Editing a minibinder against NADH dehydrogenase assembly factor 3

The binder covered a patch of strands, loops and helix where hydrophobic side chains lay among charged ones. This surface belonged to NADH dehydrogenase [ubiquinone] 1 alpha subcomplex assembly factor 3 from Hyphomicrobiales, and the 92-residue binder met it with its second and third helices.

Target sequence: MADPASAPFLPRQVPIEGYSERFFHFAGMSHAGSILALPSGIRPWSVETFAQLTTSALAPILAEAKALDLLFIGTGRDPAHLPDLQKQALRAAGLRFELMPTPSATATYNVLLGEGRRVAAALIAY

Starting binder: DLEREFKRVVNEVLSYPNVSPEKKAIYREIGRKMLRYLDTKVEEIDEMAREYGLSPEEVKRMKEKAREQQEKNLRVQIKYFKFVLEEAKRRQ

Predicted complex (target, then binder):
């Protein structure tokens, strides 16, 4: 199920040092737009709004589920609830997950990554 | 004090039986690790200072940056957990 569509910005996870005005800052780089921070690396994510978070948009995350224990989904500006279909897809892959506004998800990912936890972040820019 | 308020809000969320055990486990982990962040960073900075001979001024600057980052972390997390708390109250 791996999608080889694009190479990651980085071949490994690093802390997301900052987020403001649709820009994520990590490893001396800046990226405008949504990102995935997966065990295989940090890469652009096509989801621009929470409404676009379909089961197909989860595919890159699901492809790496065996390498991670916990997923934080940054929902953009406002909190949101995942529809049942997307919840079921994540649960079927054995992933625990939590939805938070993007700044909260970013901070949580950084702290847990620094503690050696097998975590991923899927962060919607807003 | 931001650490005290964060701890209070998380503990209050954990007190509601309508928050699932699975969510409580995640929230406990977040709570514990978020509160440890500064201690962990200070330990890392002190270790680096010994290994690489960092000046006292450099160590002080690095620790101040860690404190500033922890303040930012706590502010966003208090806001999020207050939202979780209000949802738990409505469902009860």
């Amino acid at each position: 199920m791996a999608d080889p569509a694009s190479a990651p910005f980085l071949p490994r996870q690093v802390p997301i040092e900052g987020y403001s005005e649709r820009f994520f800052h990590f490893a001396g780089m800046s990226h405008a737009g949504s990102i995935l921070a997966l065990p295989s690396g940090i890469r652009p994510w096509s989801v621009e709004t929470f409404a676009q978070l379909t089961t197909s948009a989860l595919a890159p995350i699901l492809a790496e589920a065996k390498a991670l224990d916990l997923l934080f989904i940054g929902t953009g500006r406002d909190p949101a609830h995942l529809p049942d279909l997307q919840k079921q897809a994540l649960r079927a892959a054995g992933l625990r997950f939590e939805l938070m506004p993007t700044p909260s998800a970013t901070a949580t990912y950084n702290v847990l990554l620094g503690e050696g936890r097998r975590v991923a972040a899927a962060l919607i820019a807003y | 004090d931001l650490e005290r308020e964060f701890k209070r809000v998380v503990n209050e969320v954990l007190s509601y039986p309508n928050v699932s055990p699975e969510k409580k486990a995640i929230y406990r982990e977040i709570g514990r690790k978020m509160l440890r962040y500064l201690d962990t960073k200070v330990e890392e900075i002190d270790e680096m200072a010994r290994e690489y001979g960092l000046s006292p001024e450099e160590v002080k600057r690095m620790k101040e940056k860690a404190r500033e980052q922890q303040e930012k972390n706590l502010r966003v997390q208090i806001k999020y957990f207050k939202f979780v708390l209000e949802e738990a109250k409505r469902r009860q």

All structures and effects on binding were computed, not measured. Each mutant was made from the running best, initially the starting binder. Edited residues are the binder's, and the partners they touch are the target's.

Mutant 1 combined Glu29→Asp, Asn73→Gln and Val76→Tyr. Glu29 had paired with Arg117, Asn73 had grazed Ala107 and Val111, and Val76 had rested on Pro103 and Ser104. Binding-wise, the variant was predicted to be severely impaired. No reliable pose emerged, though tyrosine may have been too bulky for the valine's place.

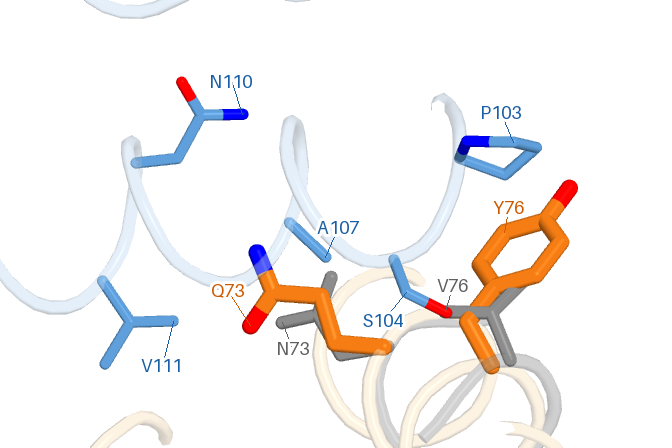
Val76→Tyr and Asn73→Gln overlaid on the earlier pose near target Pro103, Ser104 and Ala107, with old side chains gray, new ones orange and target residues blue. Dashes in these pictures mark polar contacts in a single prediction; the text counts only contacts that most of the models share.

Mutant 2 carried Lys23→Arg, Ile30→Glu and Phe83→Leu. Lys23 had formed a salt bridge with Glu98, Ile30 had lain against Phe72 and Thr108, and Phe83 against Pro79. Relative to the running best, predicted binding deteriorated sharply. The binder could not be placed confidently, plausibly because burying a charge beside Phe72 is costly.

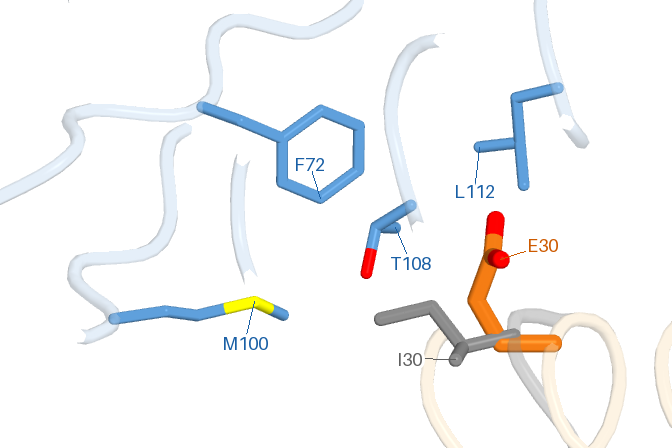
Ile30→Glu overlaid on the earlier pose near target Phe72 and Thr108.

Mutant 3 introduced Ile26→Glu, Lys33→Ile and Glu87→Leu. Ile26 had touched Leu70, Lys33 had met Leu112 and Glu115, and Glu87 had hydrogen-bonded to His81. With these in place, modelled binding was far weaker. The pose was uncertain, and a carboxylate facing a hydrophobic partner was again a possible cause.

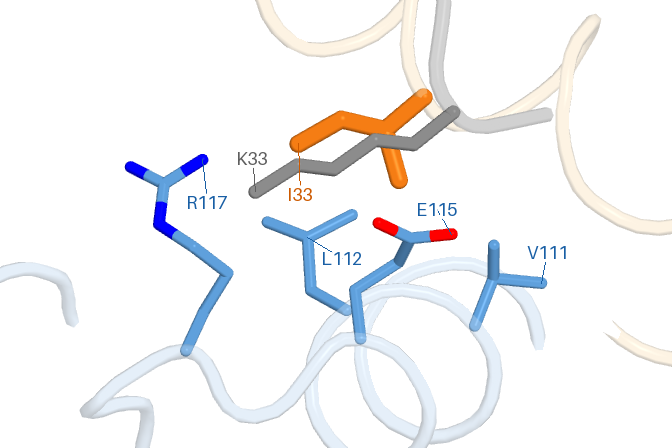
Lys33→Ile beside target Leu112, Glu115 and Arg117.

Mutant 4 made Lys33→Arg, Val76→Pro and Ala88→Leu. Lys33 had sat near the like charge of Arg117 and Val76 against Pro103 and Ser104, while Ala88 had no steady partner. This binder was predicted to underperform the running best badly. Arg33 gained a salt bridge to Glu115, but Pro76 packed only against Pro103 and may have strained its helix.

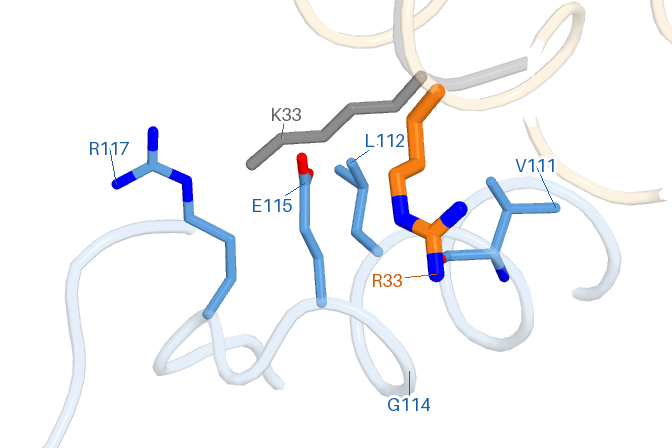
Lys33→Arg beside target Val111, Leu112 and Glu115.

Mutant 5 combined Met34→His, Arg36→Tyr and Thr40→Asn. Met34 had touched Val111, and the other two had made polar contacts with Glu115. In binding terms, the variant was computed to be impaired. His34 hydrogen-bonded to Thr108, which perhaps could not offset losing both links to Glu115.

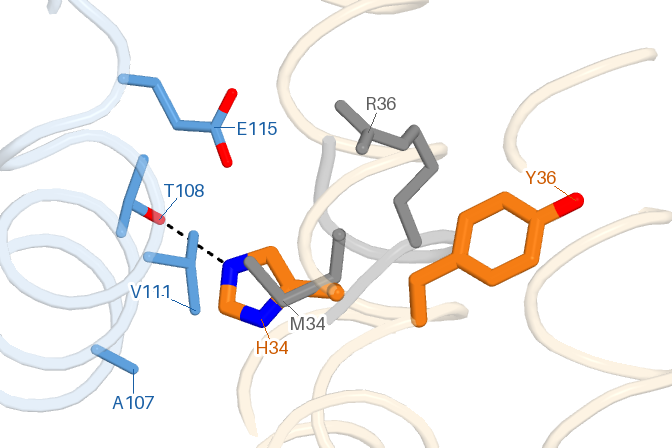
Met34→His and Arg36→Tyr near target Thr108, Val111 and Glu115.

Mutant 6 carried Lys23→Arg, Lys33→Ala and Tyr80→Phe. Lys23 had paired with Glu98, Lys33 had neighboured Arg117, and Tyr80 had hydrogen-bonded to Glu98 and the Leu99 backbone. Predicted binding improved, and this became the running best. Arg23 kept the salt bridge, Ala33 still touched Leu112 and Glu115, and Phe80 lay against Glu98 and Met100. Binder Glu29 also gained a salt bridge to target Arg96. Relief of charge repulsion near Arg117 may have helped, although no edit was tested alone.

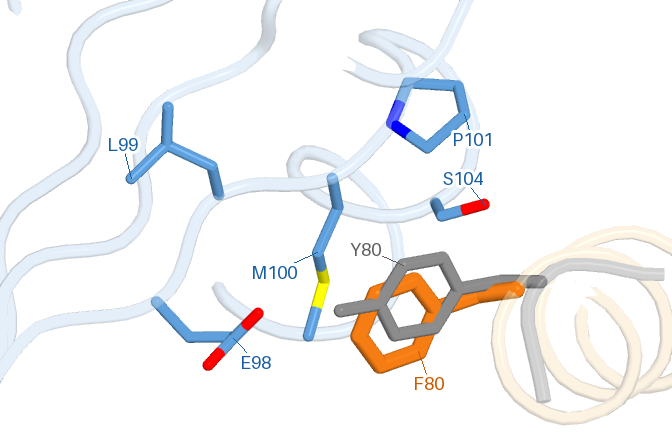
Tyr80→Phe beside target Glu98, Leu99 and Met100.

Mutant 7 introduced Glu29→Pro, Val76→Leu and Glu87→Lys. Glu29 had bridged Arg96 and Arg117, Val76 had met Pro103 and Ser104, and Glu87 had bonded to His81. With these edits, binding was expected to be weaker than for the running best. Lys87 kept its hydrogen bond, but Pro29 lost both salt bridges and Leu76 its packing on Ser104. Proline may also have distorted the helix.

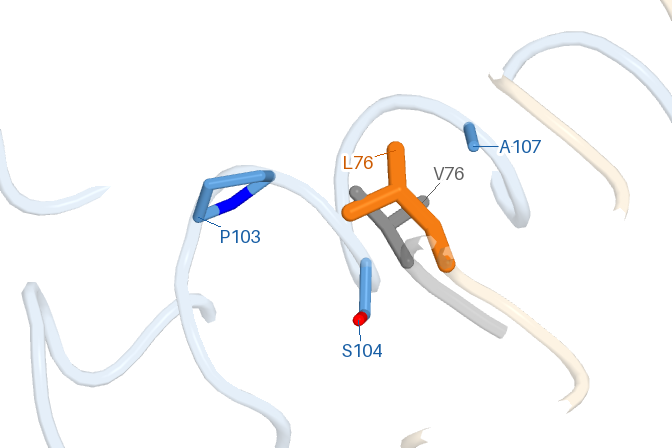
Val76→Leu beside target Pro103 and Ser104.

Mutant 8 made Glu22→Asp, Glu29→Val and Glu87→Lys. Glu22 had lacked a steady partner, while Glu29 had held the two arginines and Glu87 had held His81. This binder roughly matched the running best in predicted binding. Asp22 only brushed Arg96, and Lys87 His81. Val29 settled against Leu112 and Arg117, so packing possibly compensated for the lost salt bridges.

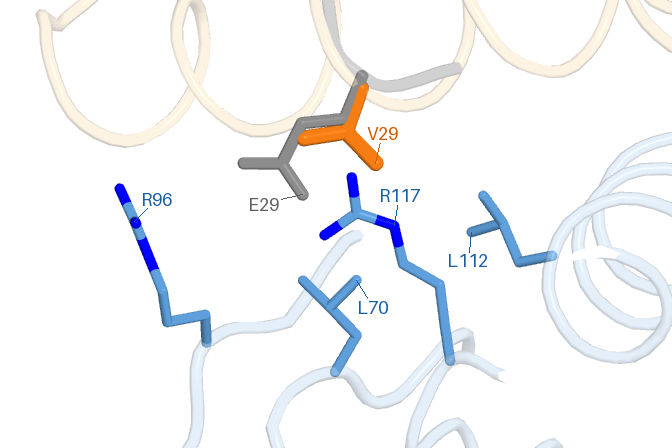
Glu29→Val among target Arg96, Leu112 and Arg117.

Mutant 9 combined Glu22→Leu, Tyr27→Pro and Ile30→Leu. Glu22 had made no lasting contact, Tyr27 had hydrogen-bonded to Glu98, and Ile30 had covered Phe72 and Thr108. Binding-wise, the modelled variant was greatly impaired. Pro27 lost Glu98, and Leu30 traded Phe72 for Val111. Either change, or a proline-weakened helix, could have been responsible.

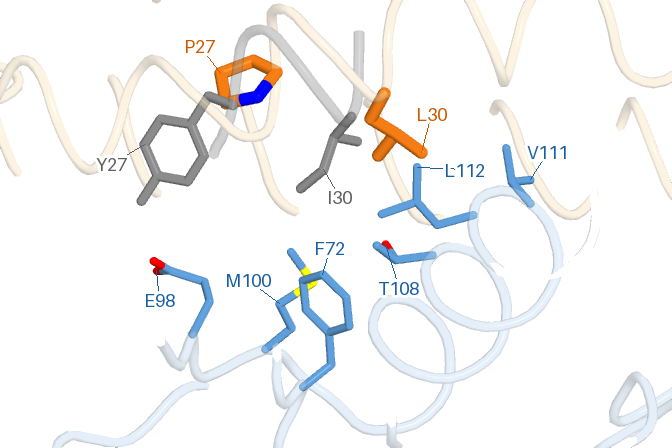
Ile30→Leu and Tyr27→Pro near target Phe72, Glu98 and Thr108.

Mutant 10 carried Glu22→Gln, Gln69→Tyr and Phe83→Ile. Only Phe83 had had a steady partner, Pro79. Relative to the running best, predicted binding persisted essentially unchanged. Tyr69 grazed Glu17, and Ile83 touched Pro79 and Pro101, suggesting that a nonaromatic side chain could serve there.

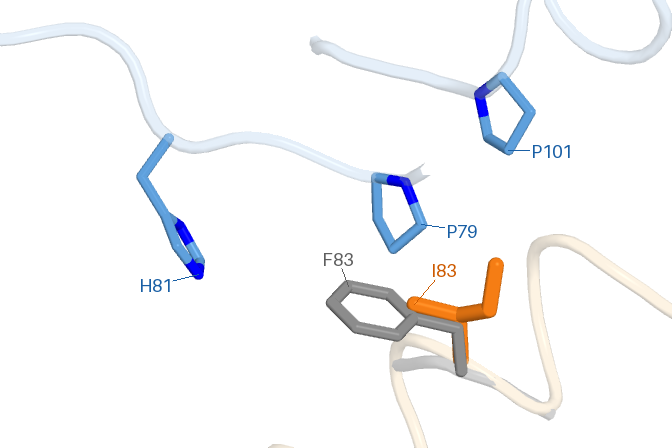
Phe83→Ile beside target Pro79 and Pro101.

Mutant 11 introduced Ile26→Ala, Arg36→Lys and Phe80→Leu. Ile26 had nestled among Leu70, Phe72, Arg96 and Phe97, Arg36 had paired with Glu115, and Phe80 had covered Glu98 and Met100. With these in place, computed binding was much weaker. No dependable pose resulted, perhaps because the smaller side chains left gaps over the target's strands.

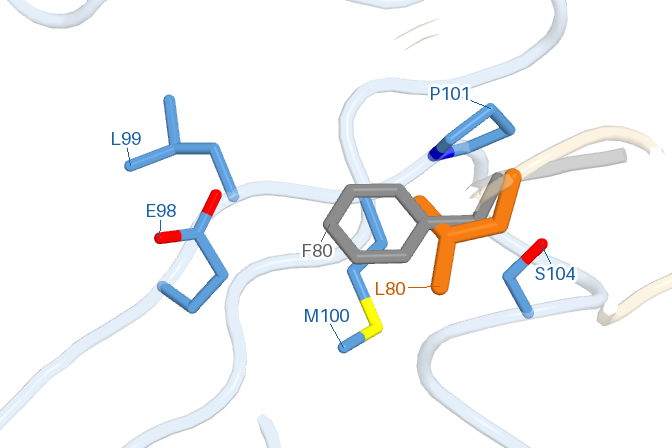
Phe80→Leu overlaid on the earlier pose near target Glu98 and Met100.

Mutant 12 made Tyr37→Gln, Phe83→Met and Glu87→Asp, at residues that had contacted Val111, Pro79 and His81 respectively. This binder was predicted to be about level with the running best. Asp87 scarcely reached His81, but Gln37 retained Val111 and Met83 touched Pro79 and Pro101, which apparently sufficed.

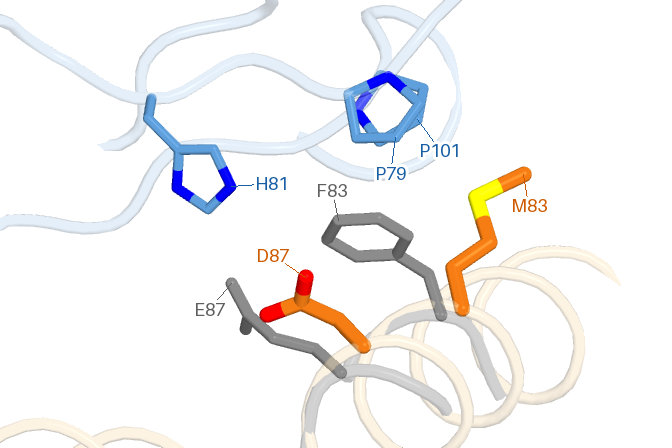
Phe83→Met and Glu87→Asp near target Pro79, His81 and Pro101.

Mutant 13 combined Tyr37→Asn, Gln77→Arg and Phe80→Tyr. Tyr37 had touched Val111, Gln77 had hydrogen-bonded to Thr108, and Phe80 had covered Glu98 and Met100. For binding, the variant was predicted to be heavily impaired. The pose shifted, and although Tyr80 regained its Glu98 hydrogen bond, Arg77 lost Thr108. The longer arginine may not have fitted against the target's helix.

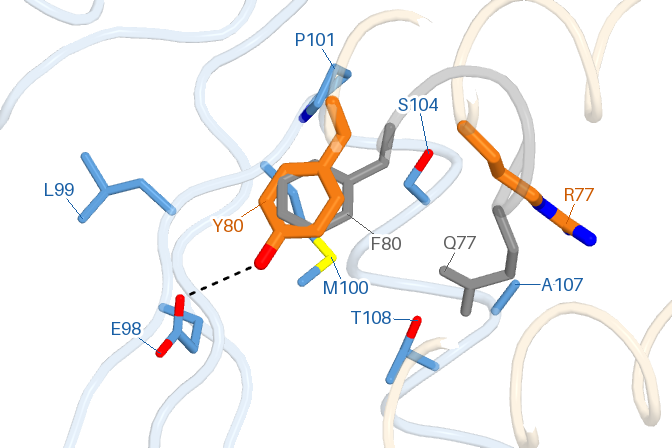
Phe80→Tyr and Gln77→Arg near target Glu98, Met100 and Thr108.

Mutant 14 carried Arg23→Gln, Glu29→Arg and Val76→Ala. Arg23 had paired with Glu98 and Glu29 with Arg96 and Arg117, while Val76 had met Pro103 and Ser104. Against the running best, modelled binding deteriorated steeply. Gln23 still hydrogen-bonded to Glu98, but the binder moved and its Ile26 left target Leu70 and Phe72. Repulsion between the new Arg29 and target Arg117 probably contributed.

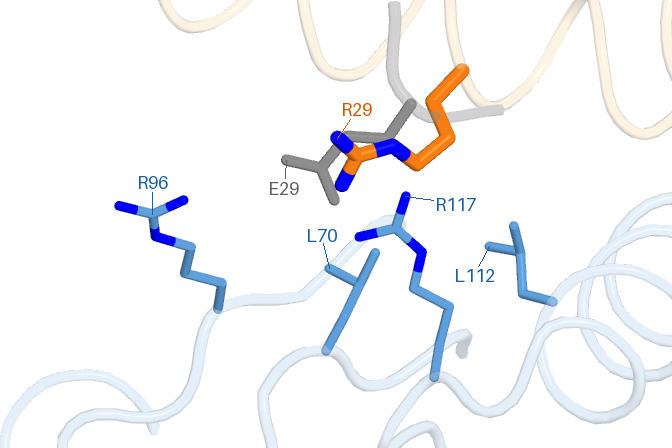
Glu29→Arg near target Arg96 and Arg117.

Mutant 15 introduced Glu29→Trp, Arg36→His and Phe83→Gly. Glu29 had bridged the arginines, Arg36 had paired with Glu115, and Phe83 had covered Pro79. With these edits, predicted binding was far weaker. Trp29 lay against Asp69 and Leu70, and His36 hydrogen-bonded to Glu115. Gly83 made no steady contact, and glycine may also have loosened the helix.

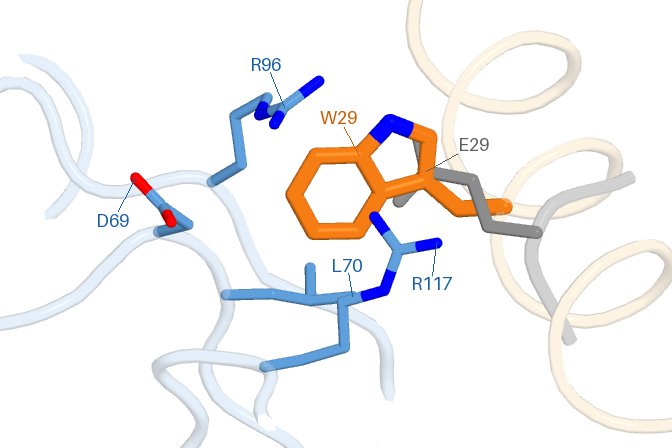
Glu29→Trp near target Asp69, Leu70 and Arg96.

Mutant 16 made Met34→Ala, Tyr37→Phe and Phe83→Tyr. Met34 had skimmed Val111, Tyr37 had leaned on it, and Phe83 had covered Pro79. This binder was predicted to outbind the running best and replaced it. Phe37 kept Val111, which binder Ala33 now also reached, while Ala34 remained marginal. Tyr83 retained Pro79 and added a hydrogen bond to His81, a plausible benefit that could not be separated from the other edits.

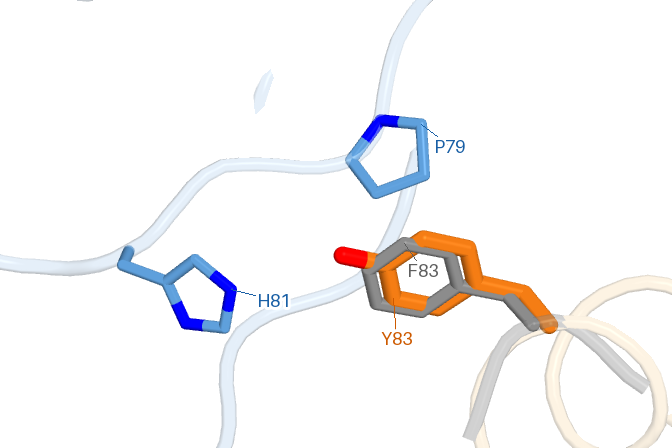
Phe83→Tyr beside target Pro79 and His81.

Mutant 17 combined Tyr27→Phe, Glu29→Leu and Val76→Ala. Tyr27 had bonded to Glu98, Glu29 had bridged the arginines, and Val76 had rested on Pro103 and Ser104. Binding-wise, the variant was computed to be severely impaired. Phe27 and Leu29 offered packing without the polar bonds, and Ala76 hardly reached Ser104. These losses probably added up.

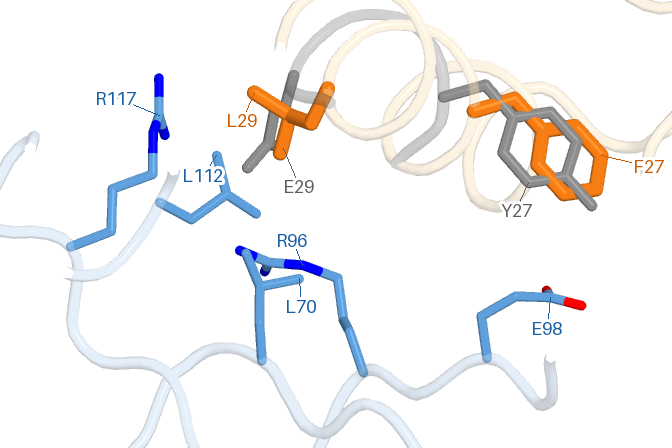
Glu29→Leu and Tyr27→Phe near target Arg96, Glu98 and Arg117.

Mutant 18 carried Glu29→Leu, Gln69→Arg and Phe80→His. Glu29 had held both arginines, Gln69 had grazed Glu17, and Phe80 had covered Glu98 and Met100. Relative to the running best, predicted binding deteriorated greatly. Leu29 touched Leu112 and Arg117, Arg69 found no steady partner, and His80 hydrogen-bonded to Glu98. Since valine had been tolerated at position 29, the more polar ring beside Met100 was a reasonable suspect.

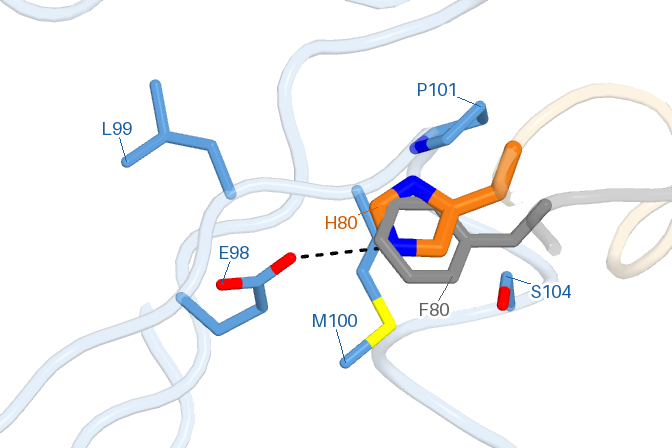
Phe80→His beside target Glu98 and Met100.

The best design overall was mutant 16, which was predicted to bind better than the start and carried Lys23→Arg, Lys33→Ala, Met34→Ala, Tyr37→Phe, Tyr80→Phe and Phe83→Tyr.

Final binder: DLEREFKRVVNEVLSYPNVSPERKAIYREIGRAALRFLDTKVEEIDEMAREYGLSPEEVKRMKEKAREQQEKNLRVQIKFFKYVLEEAKRRQ

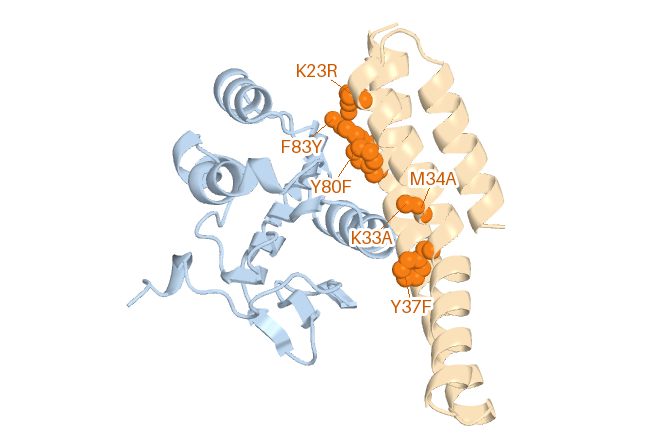
The final complex, with the target pale blue, the binder pale orange and side chains that differ from the start as orange spheres.

Because edits always came in groups, preferences at single positions remain inferences. The predictions favor a hydrophobic centre, with binder Ile26 and Ile30 over target Leu70, Phe72 and Thr108, and binder Phe80 on target Met100. Against the target's helix they favor valine at binder position 76, glutamine at 77 bonding to Thr108, a small uncharged residue at 33, and a side chain at 37 that reaches Val111.

Around that centre they favor complementary polar groups: binder Arg23 and Tyr27 for target Glu98, and binder Glu29 for target Arg96 and Arg117, though valine was tolerated there. Binder position 83 suits a side chain that covers target Pro79, with tyrosine also reaching His81, while 22 and 87 appear permissive. The predictions argue against acids at binder positions 26 and 30, positive charge facing target Arg117, shrinking the central side chains, and proline or glycine within the contacting helices.